# Substitutions in a minibinder against a phage integrase SAM-like domain

The target is a phage integrase SAM-like domain-containing protein from Bacteroidota.

Target sequence: MNSGYSLQRKIKANLVDYYYEFIRLNRKVGNRHLETSLDAFKNFIKNDCISLSDITENLCEGFRDYLLKKFNGETPANNFMRFKRVLQAIKKDGYFRNNSAEDVVAKAKKTNT

Starting minibinder: SPPMTYDGYTKEELIDFYEEITADAFADGKIEIGRKLLRIVNQGKQTDDKDEFRSLMREIFKLV

This is the structural model for those sequences.
Amino acid sequence: MNSGYSLQRKIKANLVDYYYEFIRLNRKVGNRHLETSLDAFKNFIKNDCISLSDITENLCEGFRDYLLKKFNGETPANNFMRFKRVLQAIKKDGYFRNNSAEDVVAKAKKTNT
Amino acid sequence: SPPMTYDGYTKEELIDFYEEITADAFADGKIEIGRKLLRIVNQGKQTDDKDEFRSLMREIFKLV
Repeated sequence: MNSGYSLQRKIKANLVDYYYEFIRLNRKVGNRHLETSLDAFKNFIKNDCISLSDITENLCEGFRDYLLKKFNGETPANNFMRFKRVLQAIKKDGYFRNNSAEDVVAKAKKTNT
Repeated sequence: SPPMTYDGYTKEELIDFYEEITADAFADGKIEIGRKLLRIVNQGKQTDDKDEFRSLMREIFKLV
């Protein structure tokens, strides 16, 4: 009988670690700002880790709204979409039954010009 | 002249990202969303107008 020391337990302990691994696997010119979306998320939660079980729809809406306050133009939506991609990848890997951000609509803000 | 940028991203960087989003939709079996995204991305590749491209981005945001 397995003792419960699976990869799934590691992922449940820290979304931020999965996010770093996602960046490493998807690094290319078009994705150079994935690090920006992760940095914003870490600032939003004020922590370097968070359990997958804490990633609720309410939290995802809060992060979207945080991005709207922090950035202008299309940047909030583009960064939120990167966040949604990470959660979808976690779901596809079988560690996440539902992507809590799936129905949270990305939003953009007008530029100040 | 310098390439148009959108908050530090070039159009080429954004198109590449949106092509990945489009591929994700098809891989997830969301065929109608994938088709809409593909149409919008192709329109984005063809425009030189900054306001038109921003409008197309906002249409993408409604789909994902």

All structures and effects on binding described here are computed, not measured.

## Phenylalanine 61 to tryptophan

The binder with phenylalanine 61 to tryptophan is predicted to bind more weakly than the starting design, which remains the working design. In helix 3, Trp61 keeps contact with target Glu74, Ala77, Met81 and Ala108 but loses Asn78. Binder Arg58 also loses its salt bridge to Glu74, suggesting that the larger ring fits poorly.

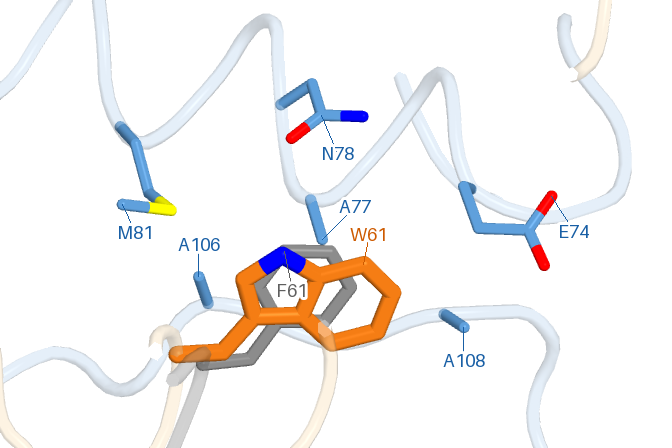
Phenylalanine 61 (gray) to tryptophan (orange), with target Glu74, Ala77, Asn78 and Met81 in blue. Here and below, any dashes link polar atoms that lie close in one sampled model; the text follows the consensus of the predictions, so the two can differ.

## Glutamate 13 to glutamine

With glutamate 13 to glutamine, predicted binding roughly matches the working design, which is kept. In helix 1, Glu13 packs against target Val29 and Gly30 and pairs with Arg32. Neutral Gln13 only grazes Val29, so the salt bridge seems dispensable.

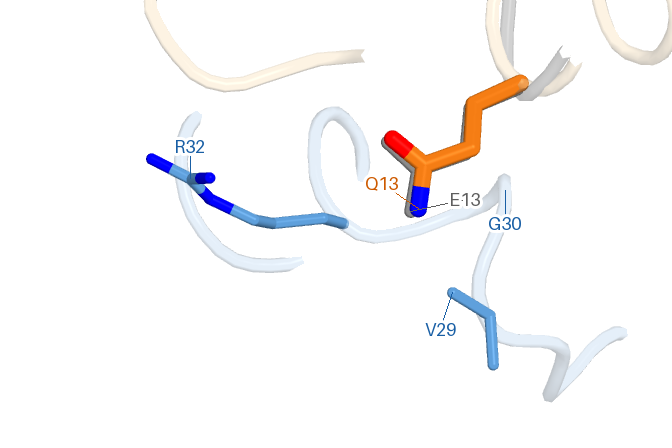
Glutamate 13 to glutamine, with target Val29, Gly30 and Arg32.

## Phenylalanine 17 to isoleucine

The predicted effect of phenylalanine 17 to isoleucine is a reduction in binding, and it is discarded. From helix 1, Phe17 lies against target Met81, Arg82 and Arg85, whereas Ile17 touches His33 and Arg82. A flat ring probably covers the methionine and arginine side chains better than a short, branched group.

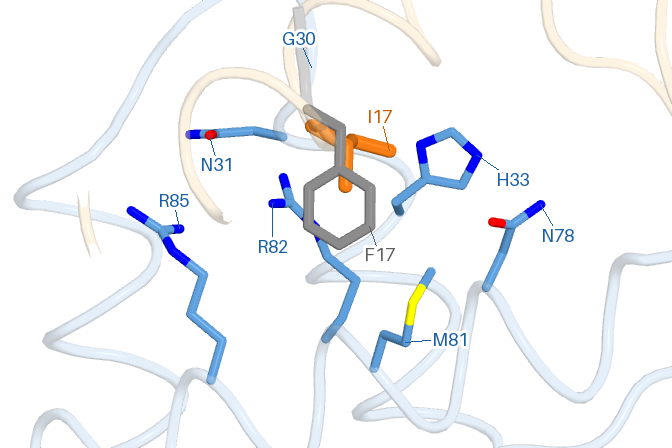
Phenylalanine 17 to isoleucine, with target His33, Met81, Arg82 and Arg85.

## Tyrosine 9 to arginine, phenylalanine 17 to methionine

Introducing tyrosine 9 to arginine and phenylalanine 17 to methionine lowers predicted affinity, and neither is kept. Tyr9, in a binder loop, originally rests on target His33. The variant cannot be docked reliably, so repulsion from nearby target arginines and loss of the Phe17 ring are only possible causes.

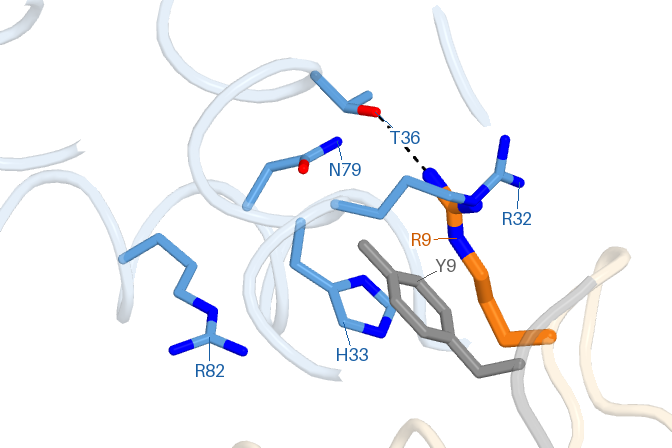
Tyrosine 9 to arginine, with target Arg32, His33 and Arg82.

## Aspartate 7 to glutamate, phenylalanine 17 to tyrosine

Predicted binding falls sharply with aspartate 7 to glutamate and phenylalanine 17 to tyrosine, and both are dropped. No dependable binding arrangement emerges. The added hydroxyl may not fit where Phe17 sits, but its effect cannot be separated from lengthening loop residue 7.

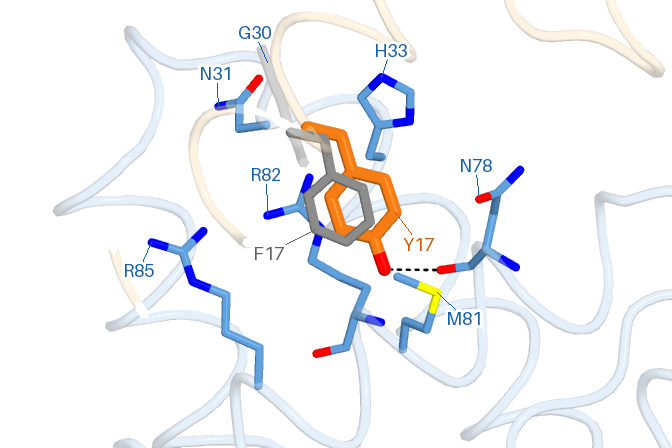
Phenylalanine 17 to tyrosine, with target Met81, Arg82 and Arg85.

## Aspartate 7 to threonine

The binder with aspartate 7 to threonine is comparable in predicted affinity to the working design, which stands. Asp7 hydrogen-bonds to target Thr75 and the Glu74 backbone, but lies near Glu74's negative charge. Thr7 just brushes Thr75, so relieved repulsion may offset the lost bonds.

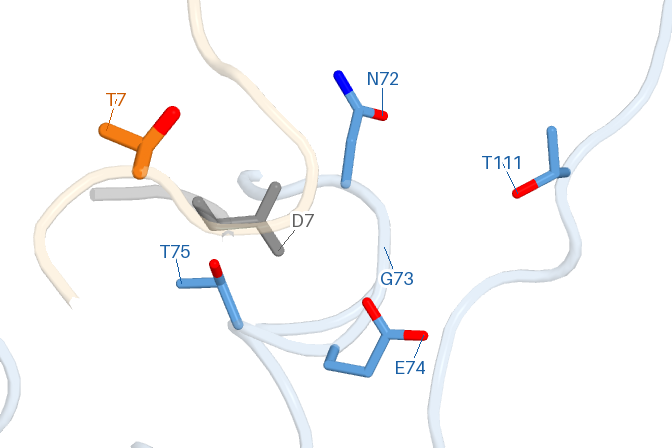
Aspartate 7 to threonine, with target Glu74 and Thr75.

## Isoleucine 21 to threonine, phenylalanine 61 to leucine

With isoleucine 21 to threonine and phenylalanine 61 to leucine, the binder is predicted to underperform the working design, and the pair is rejected. In helix 1, Thr21 keeps target Met81 but loses Arg85, while Leu61 loses Asn78 and Ala108. Placing a polar group against methionine may be costly, although neither substitution is isolated.

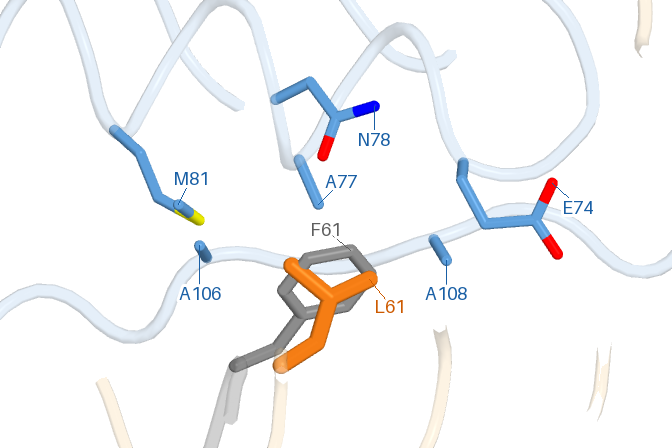
Phenylalanine 61 to leucine, with target Ala77, Asn78, Met81 and Ala108.

## Glutamate 13 to leucine

The computed effect of glutamate 13 to leucine is about neutral, and Glu13 stays. Leu13 packs only against target Gly30, and binder Gly8 loses its backbone hydrogen bond to Arg32. Again, the charge at position 13 appears optional.

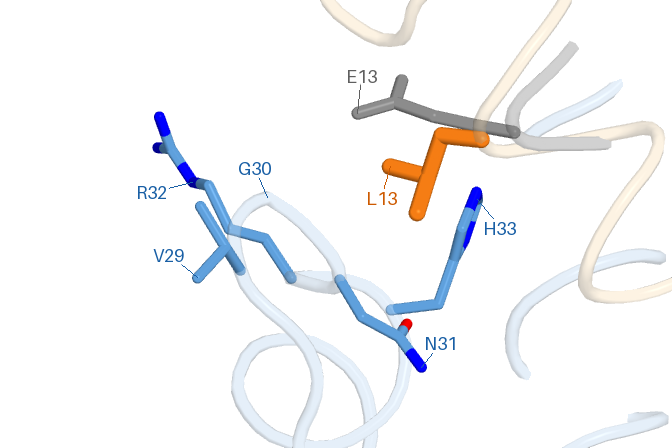
Glutamate 13 to leucine, with target Val29, Gly30 and Arg32.

## Glutamate 20 to leucine, isoleucine 21 to valine

Introducing glutamate 20 to leucine and isoleucine 21 to valine raises predicted affinity, and both enter the working design. In helix 1, Leu20 gives up salt bridges to target Lys28 and Arg85 but still packs against Arg85. Val21 keeps Met81 and loses Arg85. Exposed salt bridges often contribute little, but these contacts do not explain the gain or assign it to either substitution.

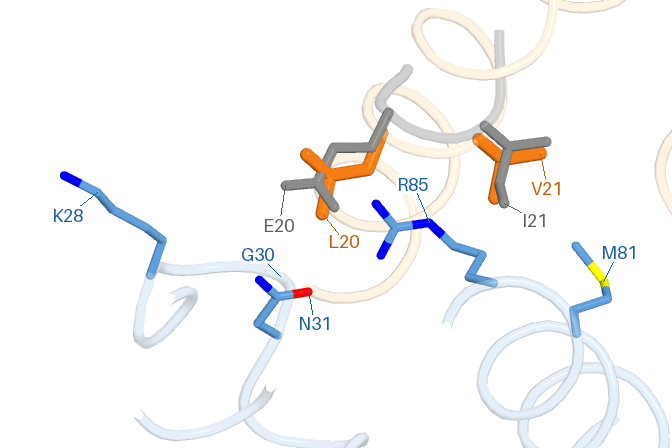
Glutamate 20 to leucine and isoleucine 21 to valine, with target Lys28, Met81 and Arg85.

## Aspartate 16 to asparagine, aspartate 28 to serine

Predicted binding decreases with aspartate 16 to asparagine and aspartate 28 to serine, so neither is kept. In helix 1, position 16 loses contact with target Val29, and Ser28 trades a salt bridge with Lys92 for a marginal contact with Gln88. Removing two negative charges may weaken attraction to this basic surface.

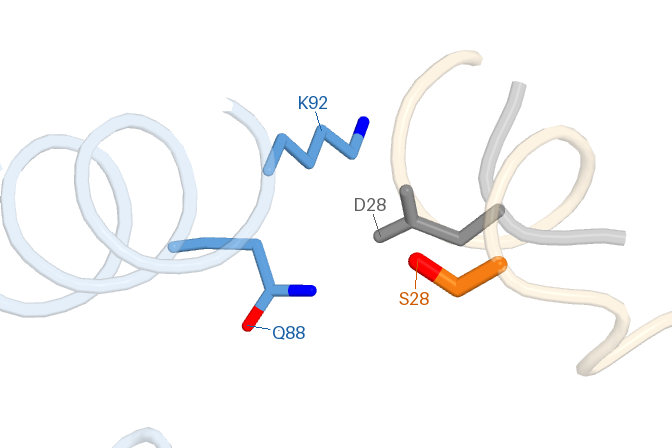
Aspartate 28 to serine, with target Gln88 and Lys92.

## Phenylalanine 17 to lysine, aspartate 28 to glutamate

The binder with phenylalanine 17 to lysine and aspartate 28 to glutamate is predicted to bind far more weakly, and is discarded. Its placement on the target is uncertain. Lys17 is the likelier cause, since it would put positive charge beside target Arg82 and Arg85.

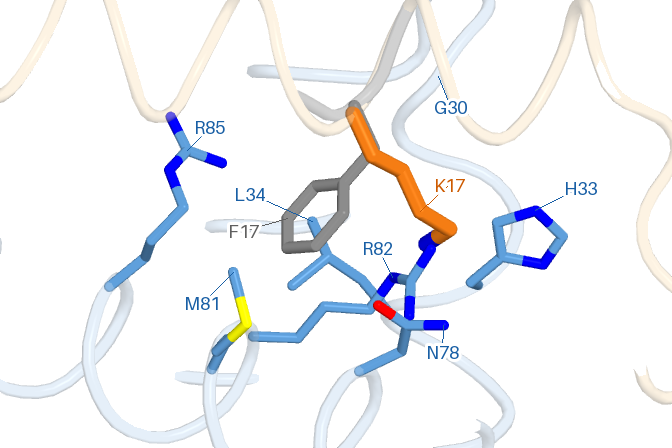
Phenylalanine 17 to lysine, overlaid on the earlier design's pose, with target Met81, Arg82 and Arg85.

## Tyrosine 9 to glutamate

With tyrosine 9 to glutamate, the binder is predicted to outbind the working design, and replaces it. Tyr9 packs against target Arg32 and His33. Glu9 keeps His33 and adds a salt bridge to Arg82, which plausibly outweighs binder Asp7's lost hydrogen bond to Thr75.

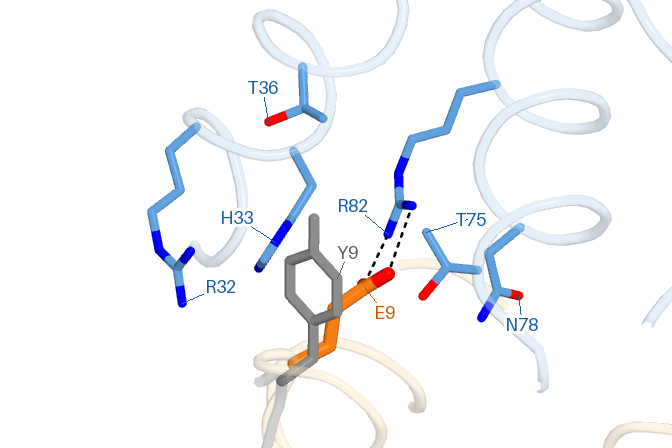
Tyrosine 9 to glutamate, with target Arg32, His33 and Arg82.

## Alanine 27 to valine, arginine 54 to glutamine

The predicted effect of alanine 27 to valine and arginine 54 to glutamine is roughly neutral, and neither is retained. Either residue at position 27 only skims target Lys92. In helix 3, Gln54 loses target Thr111 and replaces the salt bridge to Glu74 with a hydrogen bond, which may suffice.

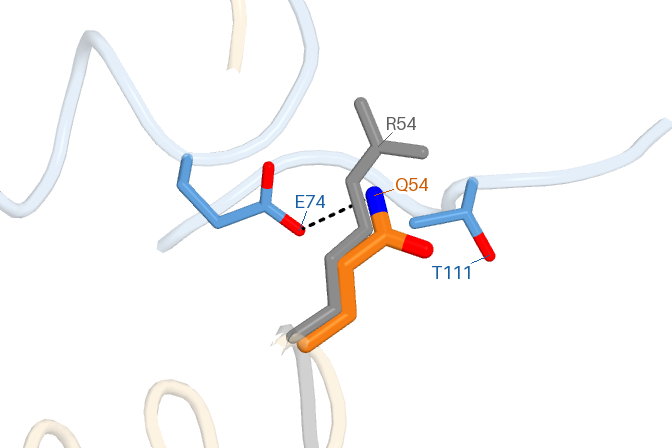
Arginine 54 to glutamine, with target Glu74 and Thr111.

## Aspartate 7 to glycine, aspartate 28 to glutamate

Introducing aspartate 7 to glycine and aspartate 28 to glutamate leaves predicted affinity essentially unchanged, and both are set aside. Gly7 removes a negative charge near target Glu74. Glu28 packs against target Gln88, losing the hydrogen bond to it and the salt bridge to Lys92. The effects may be small or may cancel.

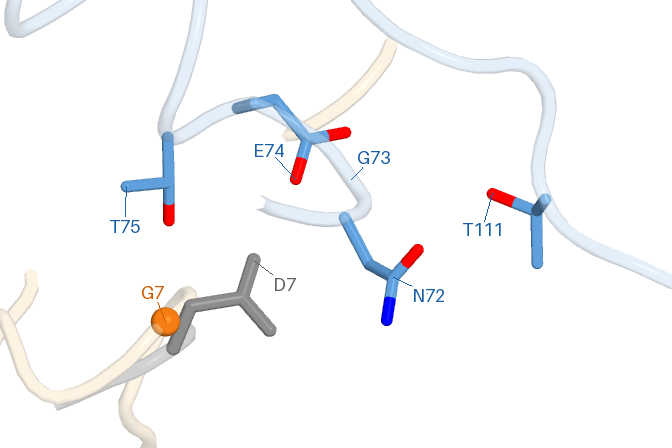
Aspartate 7 to glycine, with target Glu74 and Thr75.

## Leucine 20 to glutamate, methionine 57 to arginine

Predicted binding changes little with leucine 20 to glutamate and methionine 57 to arginine, so the working design stands. Glu20 regains salt bridges to target Lys28 and Arg85, and Arg57 in helix 3 pairs with Glu74, where Met57 only packed. The cost of stripping water from these charges may offset their attraction.

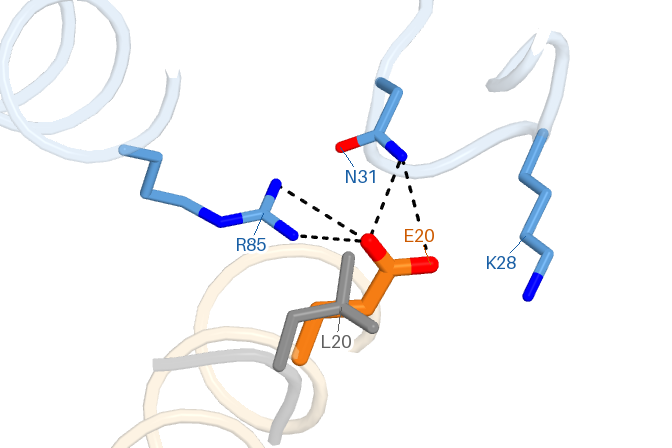
Leucine 20 to glutamate, with target Lys28, Asn31 and Arg85.

## Aspartate 28 to glutamate

The binder with aspartate 28 to glutamate alone is comparable to the working design in predicted affinity, and Asp28 stays. Glu28 keeps the salt bridge to target Lys92 and packs against Gln88 instead of hydrogen-bonding to it. This tolerance further implicates Lys17 in the earlier large loss.

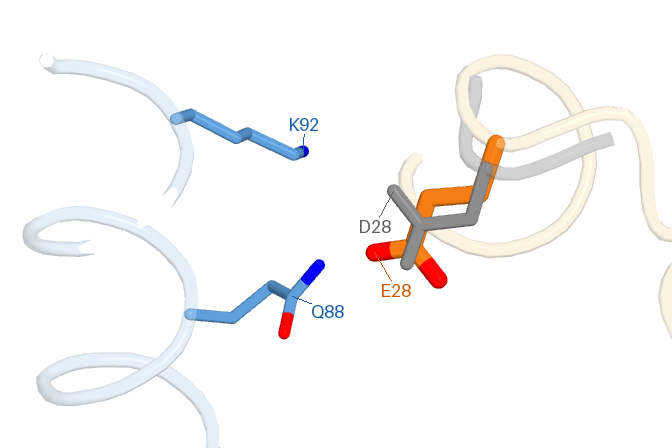
Aspartate 28 to glutamate, with target Gln88 and Lys92.

## Aspartate 16 to glycine, phenylalanine 61 to alanine

With aspartate 16 to glycine and phenylalanine 61 to alanine, the binder is predicted to outbind the working design, and both are adopted. Asp16 has no stable contact by now, and Gly16 grazes target Gly30. Ala61 gives up the ring's broad packing, lightly touching target Ala77, Met81 and Ala106. Binder Glu13 gains target His33 and Phe17 gains Asn78, though Tyr18 and Val21 lose Met81. Smaller residues may let helix 1 settle differently, but neither can be credited alone.

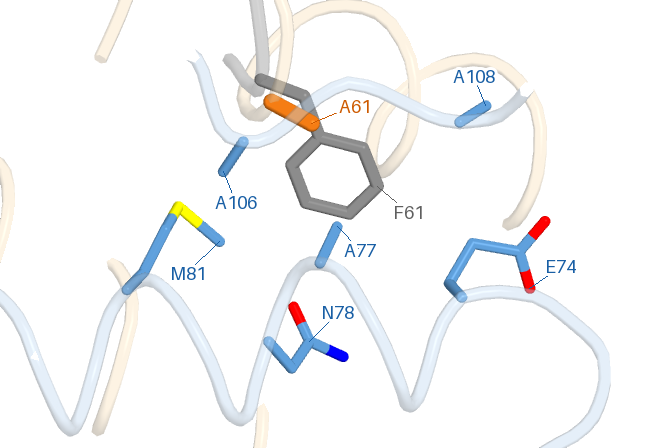
Phenylalanine 61 to alanine, with target Ala77, Met81 and Ala106.

## The resulting design and the target's preferences

The best design carries Glu9, Gly16, Leu20, Val21 and Ala61. It is predicted to bind far better than the starting design, with a confidently modelled interface.

Final sequence: SPPMTYDGETKEELIGFYELVTADAFADGKIEIGRKLLRIVNQGKQTDDKDEFRSLMREIAKLV

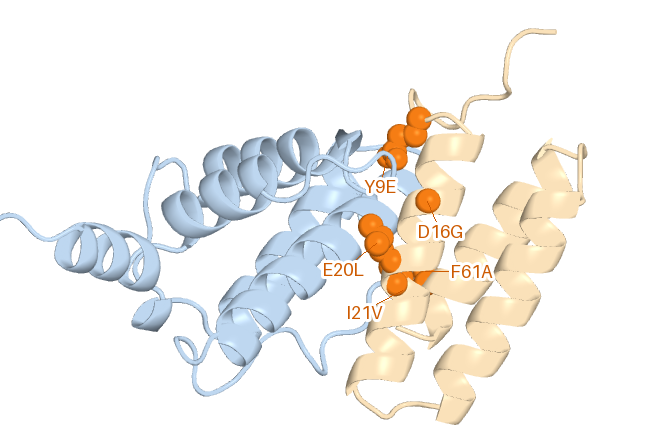
The final complex, with the target pale blue, the binder pale orange and side chains that differ from the start as orange spheres.

The predictions favor phenylalanine at binder position 17, against target Gly30, Asn78, Met81, Arg82 and Arg85. Every variant replacing it fares worse, although only isoleucine is tested alone. They also favor acidic residues facing the target's basic side chains: Glu9 at Arg82, the only gain from a single substitution, and either aspartate or glutamate at position 28 near Lys92.

Binder Tyr18 hydrogen-bonds to target Asn78, Asp24 pairs with Arg85, and Arg58 pairs with Glu74, but none is varied. Positions 7 and 13 tolerate uncharged residues, and extra salt bridges from 20 and 57 together bring no predicted gain. Leucine at 20 with valine at 21, and glycine at 16 with alanine at 61, are favored as pairs.

The predictions argue against tryptophan at 61 and, on evidence from paired substitutions only, against positive charge at 9 or 17, threonine at 21 with leucine at 61, and removing the acids at 16 and 28 together.